# Side chains at the interface of a nanobody and a head decoration protein

The surface this nanobody covers on its target, a head decoration protein from a bacterial source, spans helix, strand and loop. It is largely polar, with acidic side chains set among serines, threonines and a few leucines.

Target sequence: MAFLDDAVLDSGLSALTGISSPVLHICSAEPTSRSEALSLSLGNKTGITIGSPGDRTGGGRKVTISAITDGEVTATDEATSWAIIDDSKLWAANDLSAPQNVTDGNTFTLPAFDIGIPDPA

Starting nanobody sequence: EVQLVESGGGLVQPGGSLTLSCAASGSISSFKLVAWYRQAPGKKRELVAGIRSDGSTRYMDSVKGRFTISRDNAKNSVYLQMNSLRAEDTAVYYCAALTSGRRRFNYWGQGTLVTVSS

Predicted structure:
Amino acid sequence: MAFLDDAVLDSGLSALTGISSPVLHICSAEPTSRSEALSLSLGNKTGITIGSPGDRTGGGRKVTISAITDGEVTATDEATSWAIIDDSKLWAANDLSAPQNVTDGNTFTLPAFDIGIPDPA
Amino acid sequence: EVQLVESGGGLVQPGGSLTLSCAASGSISSFKLVAWYRQAPGKKRELVAGIRSDGSTRYMDSVKGRFTISRDNAKNSVYLQMNSLRAEDTAVYYCAALTSGRRRFNYWGQGTLVTVSS
Repeated sequence: MAFLDDAVLDSGLSALTGISSPVLHICSAEPTSRSEALSLSLGNKTGITIGSPGDRTGGGRKVTISAITDGEVTATDEATSWAIIDDSKLWAANDLSAPQNVTDGNTFTLPAFDIGIPDPA
Repeated sequence: EVQLVESGGGLVQPGGSLTLSCAASGSISSFKLVAWYRQAPGKKRELVAGIRSDGSTRYMDSVKGRFTISRDNAKNSVYLQMNSLRAEDTAVYYCAALTSGRRRFNYWGQGTLVTVSS
């Protein structure tokens, strides 16, 4: 059974907590680059809150993205994915738990969610 | 089932122009998003331009002002007009489509080669 101390996992997660101006985008499809995230973007929330590393249910460590209650929608379509970017790179992306139809000019909401690094297998 | 077939690639000198076409074997009116991707040898595939069903467009920064994407629903076709071509635009260009409920582009063409060389 492999072992990694929490400090190793937390160093990785600290790259996320250290983003100076993180922006969450909701996207038509899951992007694999910052440029793709902007092209696929349907809306965003600036200044998102990324909590400090903590214990992950089922093992490993995680950070929590605070709930978004007032995200700005900038295009009408079906959102299927989220992405966290800053001015230079795509930091993380994954599927939304369920697709969400959004309308330009409205707001979007997302419940709080985790980004985790599991313990080694 | 819809198939996408790209055409219009070829060899062109720097500063030249090409028009790529993406012909669909069926209606494109149900596509939420049609995009051109490109992949150069040894590089990641990148989204070059996209057009939504409402006609709105997005471009990667390095092609903005030089490339224009358009769609013609009656002809079931999407086009990429490429002007002021540069050596770094050399790549295989792929047409891709995204339909409702999908989280990833679910139709892909086989690609057309664009070579920009003096």

All structures and effects on binding described here are computed, not measured. Residues are numbered sequentially along each chain, without an antibody numbering scheme.

In the starting model, the nanobody's framework lies against target Glu36, Ser39 and Leu40. CDR1 and CDR2 both reach target Asp77, while CDR3 meets the target loop around Glu30 and strand residues including Thr80 and Asp95. Each trial makes one mutation in the baseline, meaning the best design so far.

## Trial 1: R103K

The R103K variant, set against the baseline, is predicted to be a far weaker binder. In CDR3, Arg103 pairs backbone to backbone with target Glu30, hydrogen-bonds to the backbones of target Thr80 and Leu96, and rests against Thr80 and Asp95. Lysine yields no reliable bound structure, which suggests that positive charge alone cannot preserve this arrangement.

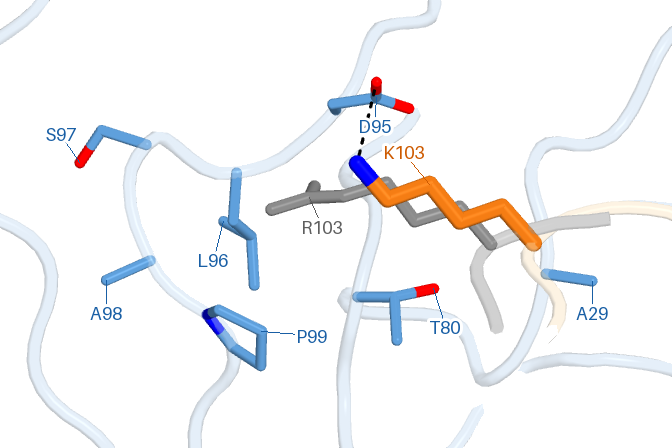
R103K near target Thr80, Asp95 and Leu96, with the old side chain gray, the new one orange and target residues blue. The close-ups each come from a single predicted structure, whose polar contacts are dashed; the discussion ignores those that don't recur across predictions.

## Trial 2: R103L

As a result of R103L, predicted affinity decreases sharply. Leucine offers a surface for packing, but its side chain cannot hydrogen-bond, and the complex is no longer modelled with confidence. A purely hydrophobic group may be a poor neighbor for target Thr80 and Asp95.

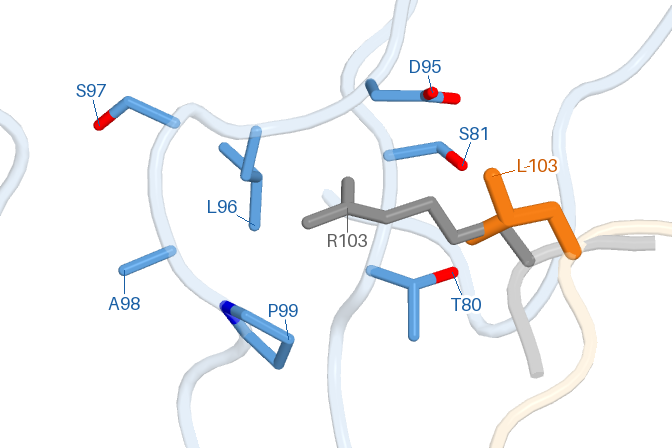
R103L beside target Thr80, Ser81, Asp95 and Leu96.

## Trial 3: L98Q

Should L98Q be made, recognition of the target is expected to deteriorate severely. Leu98 of CDR3 nestles against target Ser28 and Ala29, whereas the glutamine variant has no dependable placement. Burying an amide without hydrogen-bond partners is costly, and that may be the difficulty here.

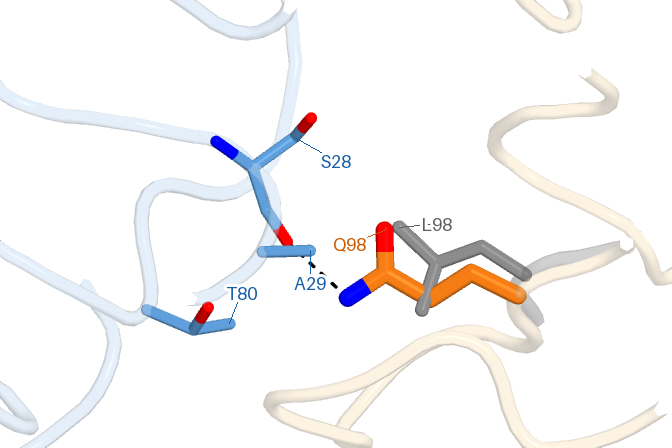
L98Q with target Ser28, Ala29 and Thr80.

## Trial 4: R58H

With R58H, affinity is predicted to decrease. Arg58 in CDR2 lies against target Ser39 and hydrogen-bonds to the backbone of target Leu38. Histidine keeps the packing but bonds to the Ser39 backbone instead. Its shorter, stiffer side chain may adapt less easily to this helical stretch.

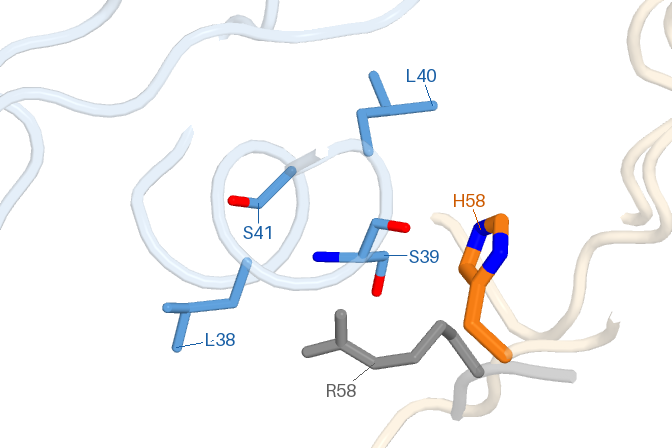
R58H alongside target Leu38 through Ser41.

## Trial 5: R103N

Here is the prediction for R103N: binding is far down. Asparagine can form hydrogen bonds, yet no trustworthy structure emerges to show it replacing arginine's contacts with target Thr80, Asp95 and Leu96. Polarity by itself appears insufficient in this baseline.

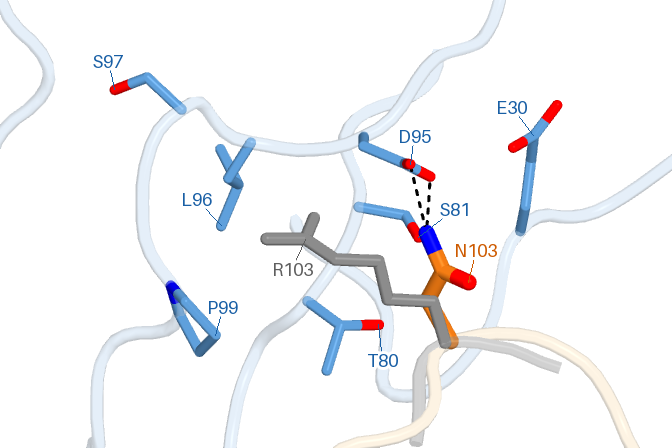
R103N among target Glu30, Thr80, Asp95 and Leu96.

## Trial 6: R58Q

Introduced into the baseline, R58Q produces essentially no net change in computed binding. Glutamine still leans on target Ser39 but gives up the hydrogen bond to target Leu38. Neither that bond nor the positive charge seems essential. With nothing gained, the baseline keeps Arg58.

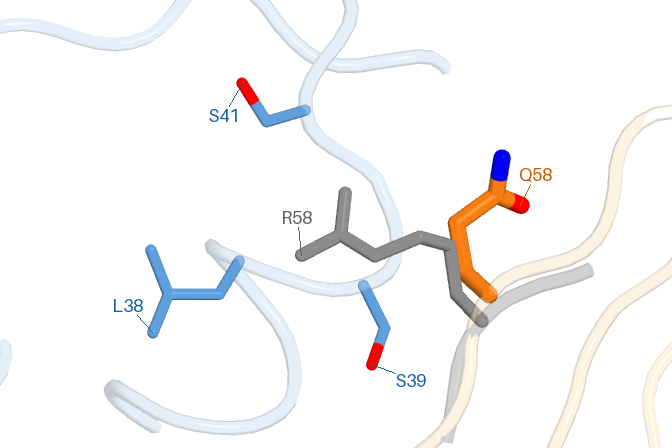
R58Q next to target Leu38, Ser39 and Ser41.

## Trial 7: K32Y

Compared with the baseline, the K32Y variant is modelled as a much weaker binder. Lys32 in CDR1 presses against target Asp77 and engages target Glu78 through both a salt bridge and a hydrogen bond to its backbone. The variant cannot be placed reliably, plausibly because a bulky neutral ring replaces a charge suited to this acidic patch.

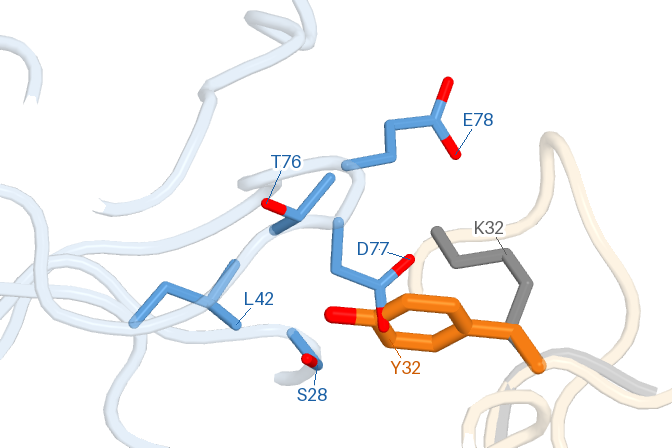
K32Y, laid onto the earlier design's pose, near target Ser28, Asp77 and Glu78.

## Trial 8: G101E

As a result of G101E, computed affinity falls steeply. Gly101 in CDR3 hydrogen-bonds through its backbone to target Glu78, and with glutamate the binding mode becomes uncertain. The new carboxylate may repel Glu78, or the loop may need glycine's backbone freedom; this trial cannot separate the two.

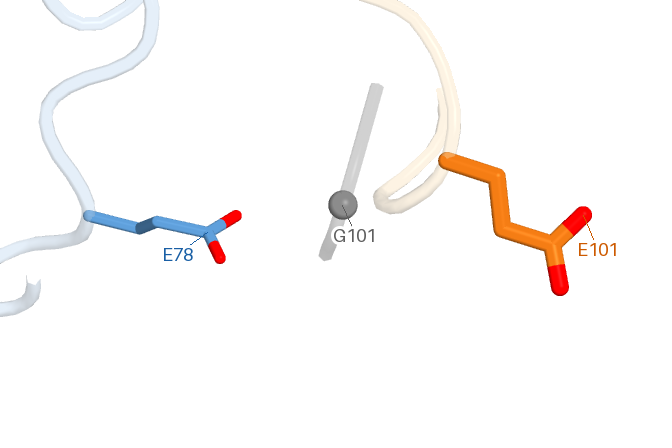
G101E beside target Glu78.

## Trial 9: R58K

Should R58K be made, recognition is predicted to continue about unaltered. Lysine maintains the contact with target Ser39 and hydrogen-bonds to the target backbone at Ser41 instead of Leu38. Together with glutamine and histidine, it suggests that this position prefers a long, flexible, polar side chain. Arg58 stays.

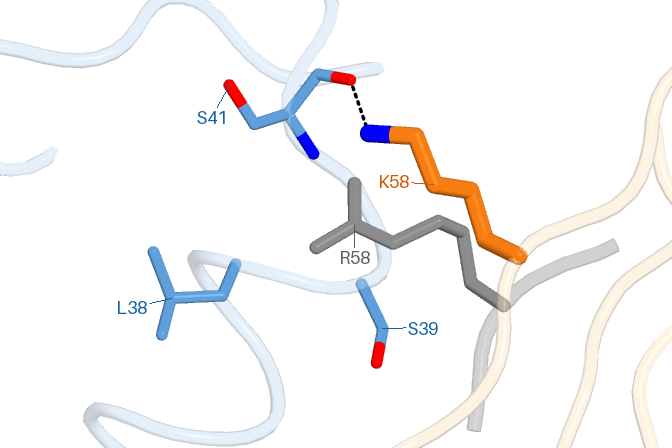
R58K with target Leu38, Ser39 and Ser41.

## Trial 10: R52E

In the event of R52E, affinity is expected to decrease greatly. Arg52 in CDR2 forms a salt bridge with target Asp77 and hydrogen-bonds to target Ser28 and the Leu40 backbone. Glutamate leaves no convincing complex, probably because reversing the charge turns attraction to Asp77 into repulsion.

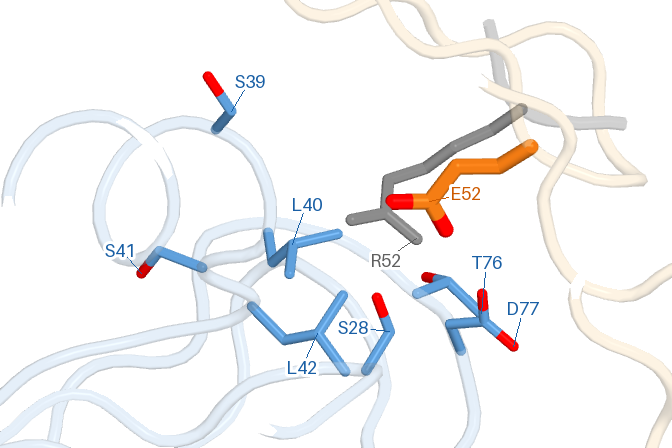
R52E amid target Ser28, Leu40 and Asp77.

## Trial 11: Y59D

The forecast for Y59D is that binding is down. Tyr59 of CDR2 only grazes target Ser39, and aspartate does the same, so the contacts do not explain the loss. The starting design remains the baseline.

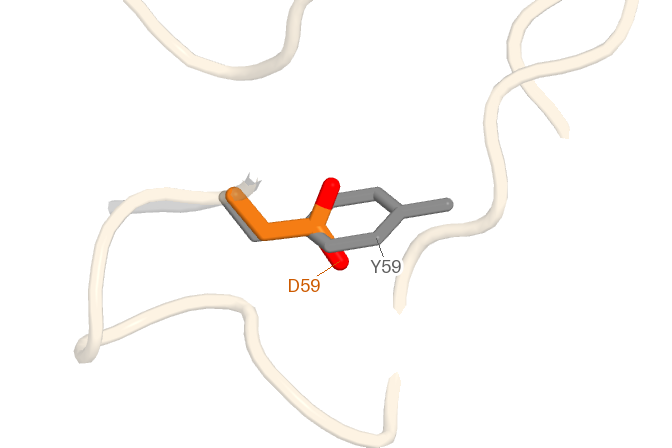
Y59D, with no target residue close enough to be drawn.

## Trial 12: S100Y

Introduced into the baseline, S100Y produces a gain in predicted binding. Ser100 in CDR3 hardly reaches target Glu78, whereas tyrosine packs against it, and binder Lys32 also comes to rest on target Ser28. The broad ring probably covers surface that serine leaves open. The S100Y variant becomes the baseline.

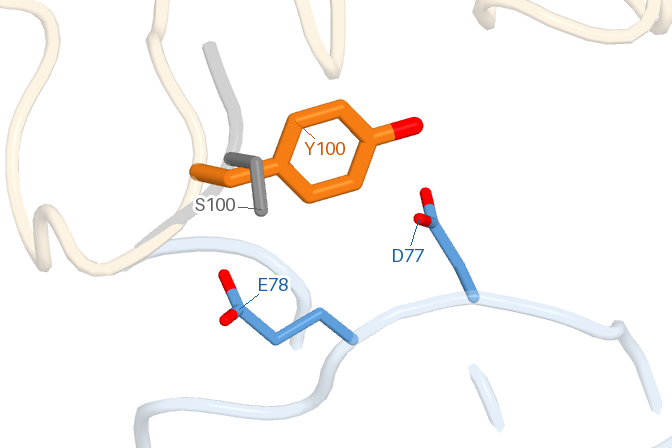
S100Y next to target Asp77 and Glu78.

## Trial 13: F105R

The F105R variant, set against this new baseline, is predicted to bind far more weakly. Phe105 in CDR3 sits against target Leu40, a hydrophobic spot on a polar surface. Arginine gives no credible bound arrangement, suggesting that a positive charge is unwelcome here despite the acidic residues elsewhere on the target.

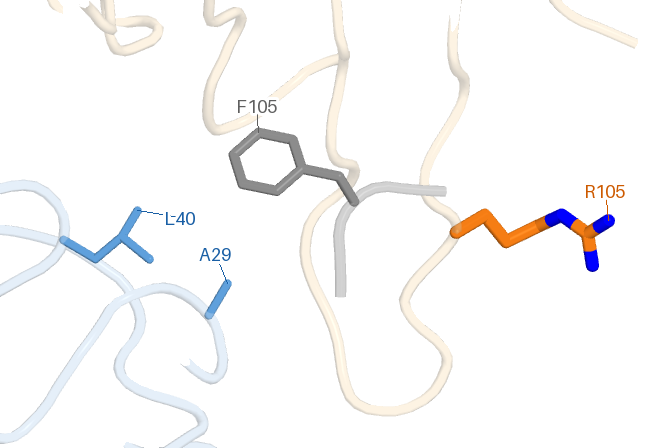
F105R, laid onto the earlier design's pose, with target Ala29 and Leu40.

## Trial 14: L98Q

As a result of L98Q, now made alongside Tyr100, modelled affinity again drops sharply. Binder Leu98 contacts target Ser28 in this baseline, and glutamine once more leaves the docking uncertain. The added packing at Tyr100 apparently cannot make up for losing the leucine.

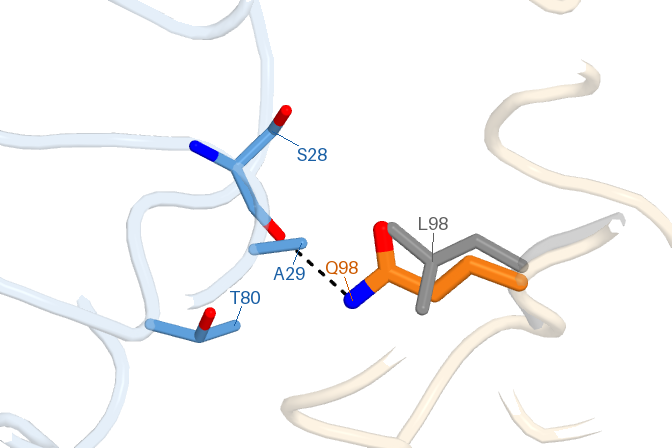
L98Q near target Ser28, Ala29 and Thr80.

## Trial 15: F105W

Should F105W be made, predicted recognition will deteriorate badly. Where phenylalanine fits against target Leu40, tryptophan merely brushes it and target Glu36. Both side chains are aromatic, so size and shape seem to matter: a larger ring need not make closer contact.

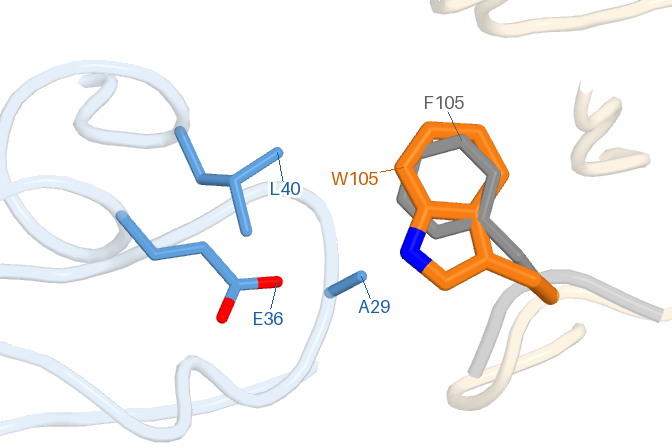
F105W beside target Ala29, Glu36 and Leu40.

## Trial 16: R103S

With R103S, affinity is expected to increase. In the current baseline, Arg103 packs against target Thr80 and Asp95, forms a salt bridge with Asp95 and bonds to the target's Leu96 backbone. Serine retains the Thr80 packing and the backbone pairing with target Glu30, and trades the rest for a hydrogen bond to Asp95. Binder Arg102 gains a backbone hydrogen bond to Thr80, while binder Leu47 loses its packing against target Ser39 and binder Arg58 its bonds to the Ser39 and Ser41 backbones.

A compact hydroxyl group may let CDR3 settle in a way that lysine, leucine and asparagine do not. Those variants lack Tyr100, however, so the background may also matter. R103S joins S100Y in the baseline.

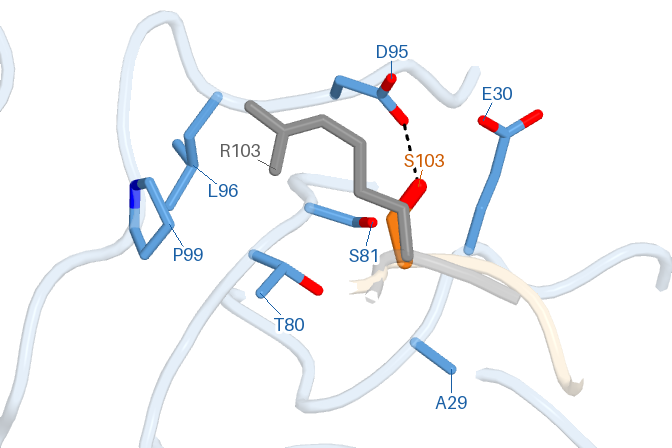
R103S among target Glu30, Thr80, Asp95 and Leu96.

## Trial 17: T99S

Here is the call for T99S: computed binding is about flat. Neither threonine nor serine at this CDR3 position stays in contact with the target. Binder Arg58 picks up a hydrogen bond to the backbone of target Ser41 without evident benefit, and Thr99 is retained.

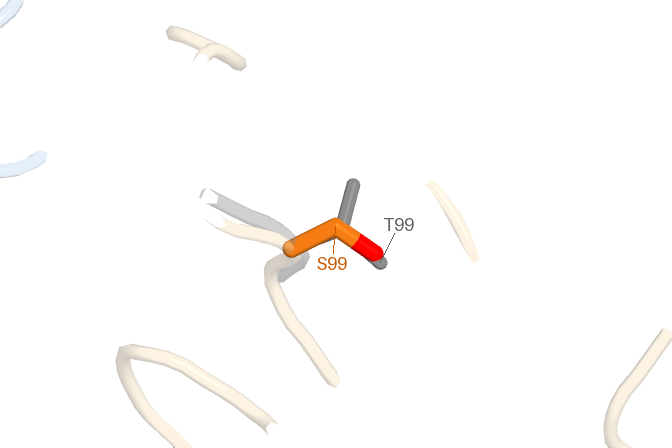
T99S, with no target residue near enough to appear.

## Trial 18: R102K

Made in the baseline, R102K produces no appreciable change in predicted binding. This CDR3 residue bonds to target Thr80 through its own backbone, which probably explains why lysine serves equally well. Binder Lys32 gains packing against target Glu78, but the mutation is not carried forward.

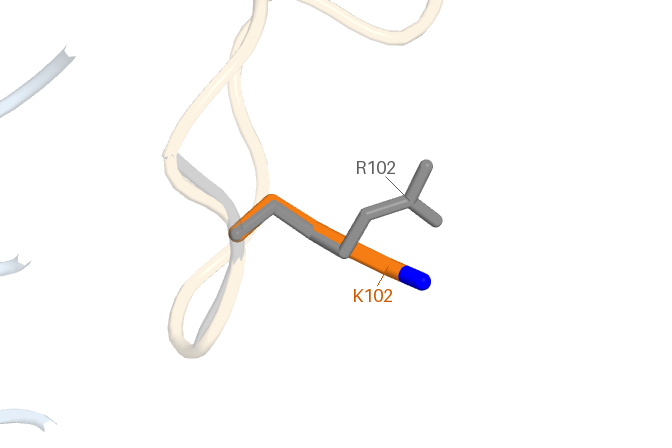
R102K, with no target residue in drawing range.

## Trial 19: L33I

The L33I variant, set against the baseline, is predicted to be a stronger binder. Leucine and isoleucine at this CDR1 position both just skim target Ser28 and Leu40, so direct contact does not explain the gain. Elsewhere, binder Arg58 gains hydrogen bonds to the backbones of target Ser39 and Ser41, and binder Phe105 gains packing against Leu40, while binder Arg102 loses its bond to target Thr80. Isoleucine branches closer to the backbone and may subtly reposition its neighbors. The mutation is kept.

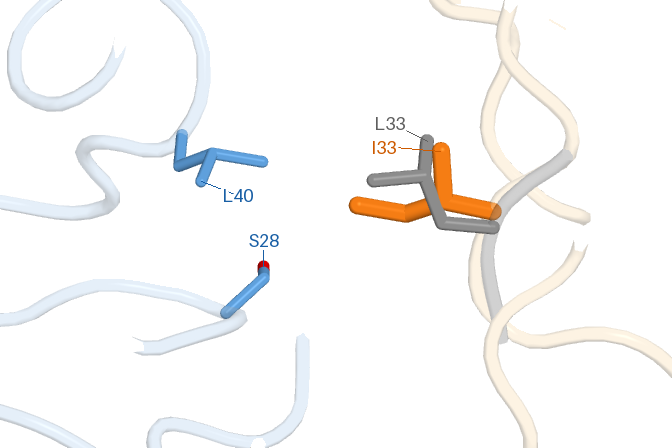
L33I with target Ser28 and Leu40.

## What this target wants from a binder

The best design combines L33I, S100Y and R103S. It is predicted to bind far better than the starting nanobody, and its interface is modelled with confidence.

Final nanobody sequence: EVQLVESGGGLVQPGGSLTLSCAASGSISSFKIVAWYRQAPGKKRELVAGIRSDGSTRYMDSVKGRFTISRDNAKNSVYLQMNSLRAEDTAVYYCAALTYGRSRFNYWGQGTLVTVSS

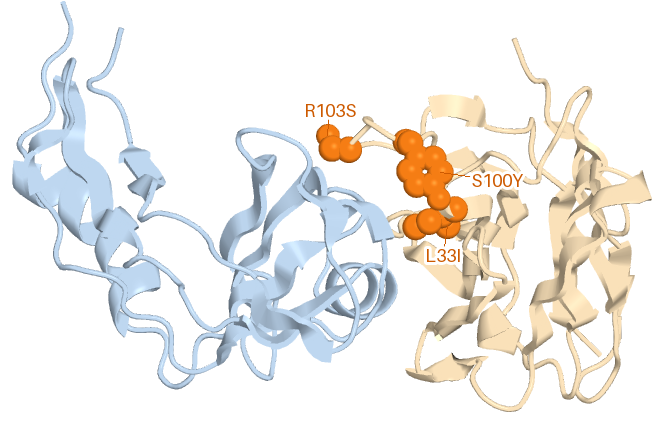
The whole final complex, with the target pale blue, the binder pale orange and the side chains that differ from the start as orange spheres.

The predictions favor positive charges placed against the target's acidic residues: binder Lys32 at Glu78, Arg52 at Asp77 and, though untested by mutation, Arg104 at Glu30 and Asp95. The binder's framework, also unvaried, adds Tyr37 and Leu47 against the target's helical patch and Lys44 at the backbone of target Thr32.

In CDR3, they favor well-fitted packing groups, with Leu98 near target Ser28, Tyr100 on target Glu78 and Phe105 on target Leu40. They also favor glycine at binder position 101 and, alongside Tyr100, a serine at 103 that hydrogen-bonds to target Asp95. Isoleucine is preferred to leucine at binder position 33, while position 58 accepts arginine, lysine or glutamine, and positions 99 and 102 tolerate conservative swaps.

The binder changes to avoid, according to these models, are acidic residues at 52, 59 or 101, tyrosine at 32, histidine at 58, glutamine at 98, and arginine or tryptophan at 105. Lysine, leucine and asparagine at 103 are also disfavored, at least in the starting background.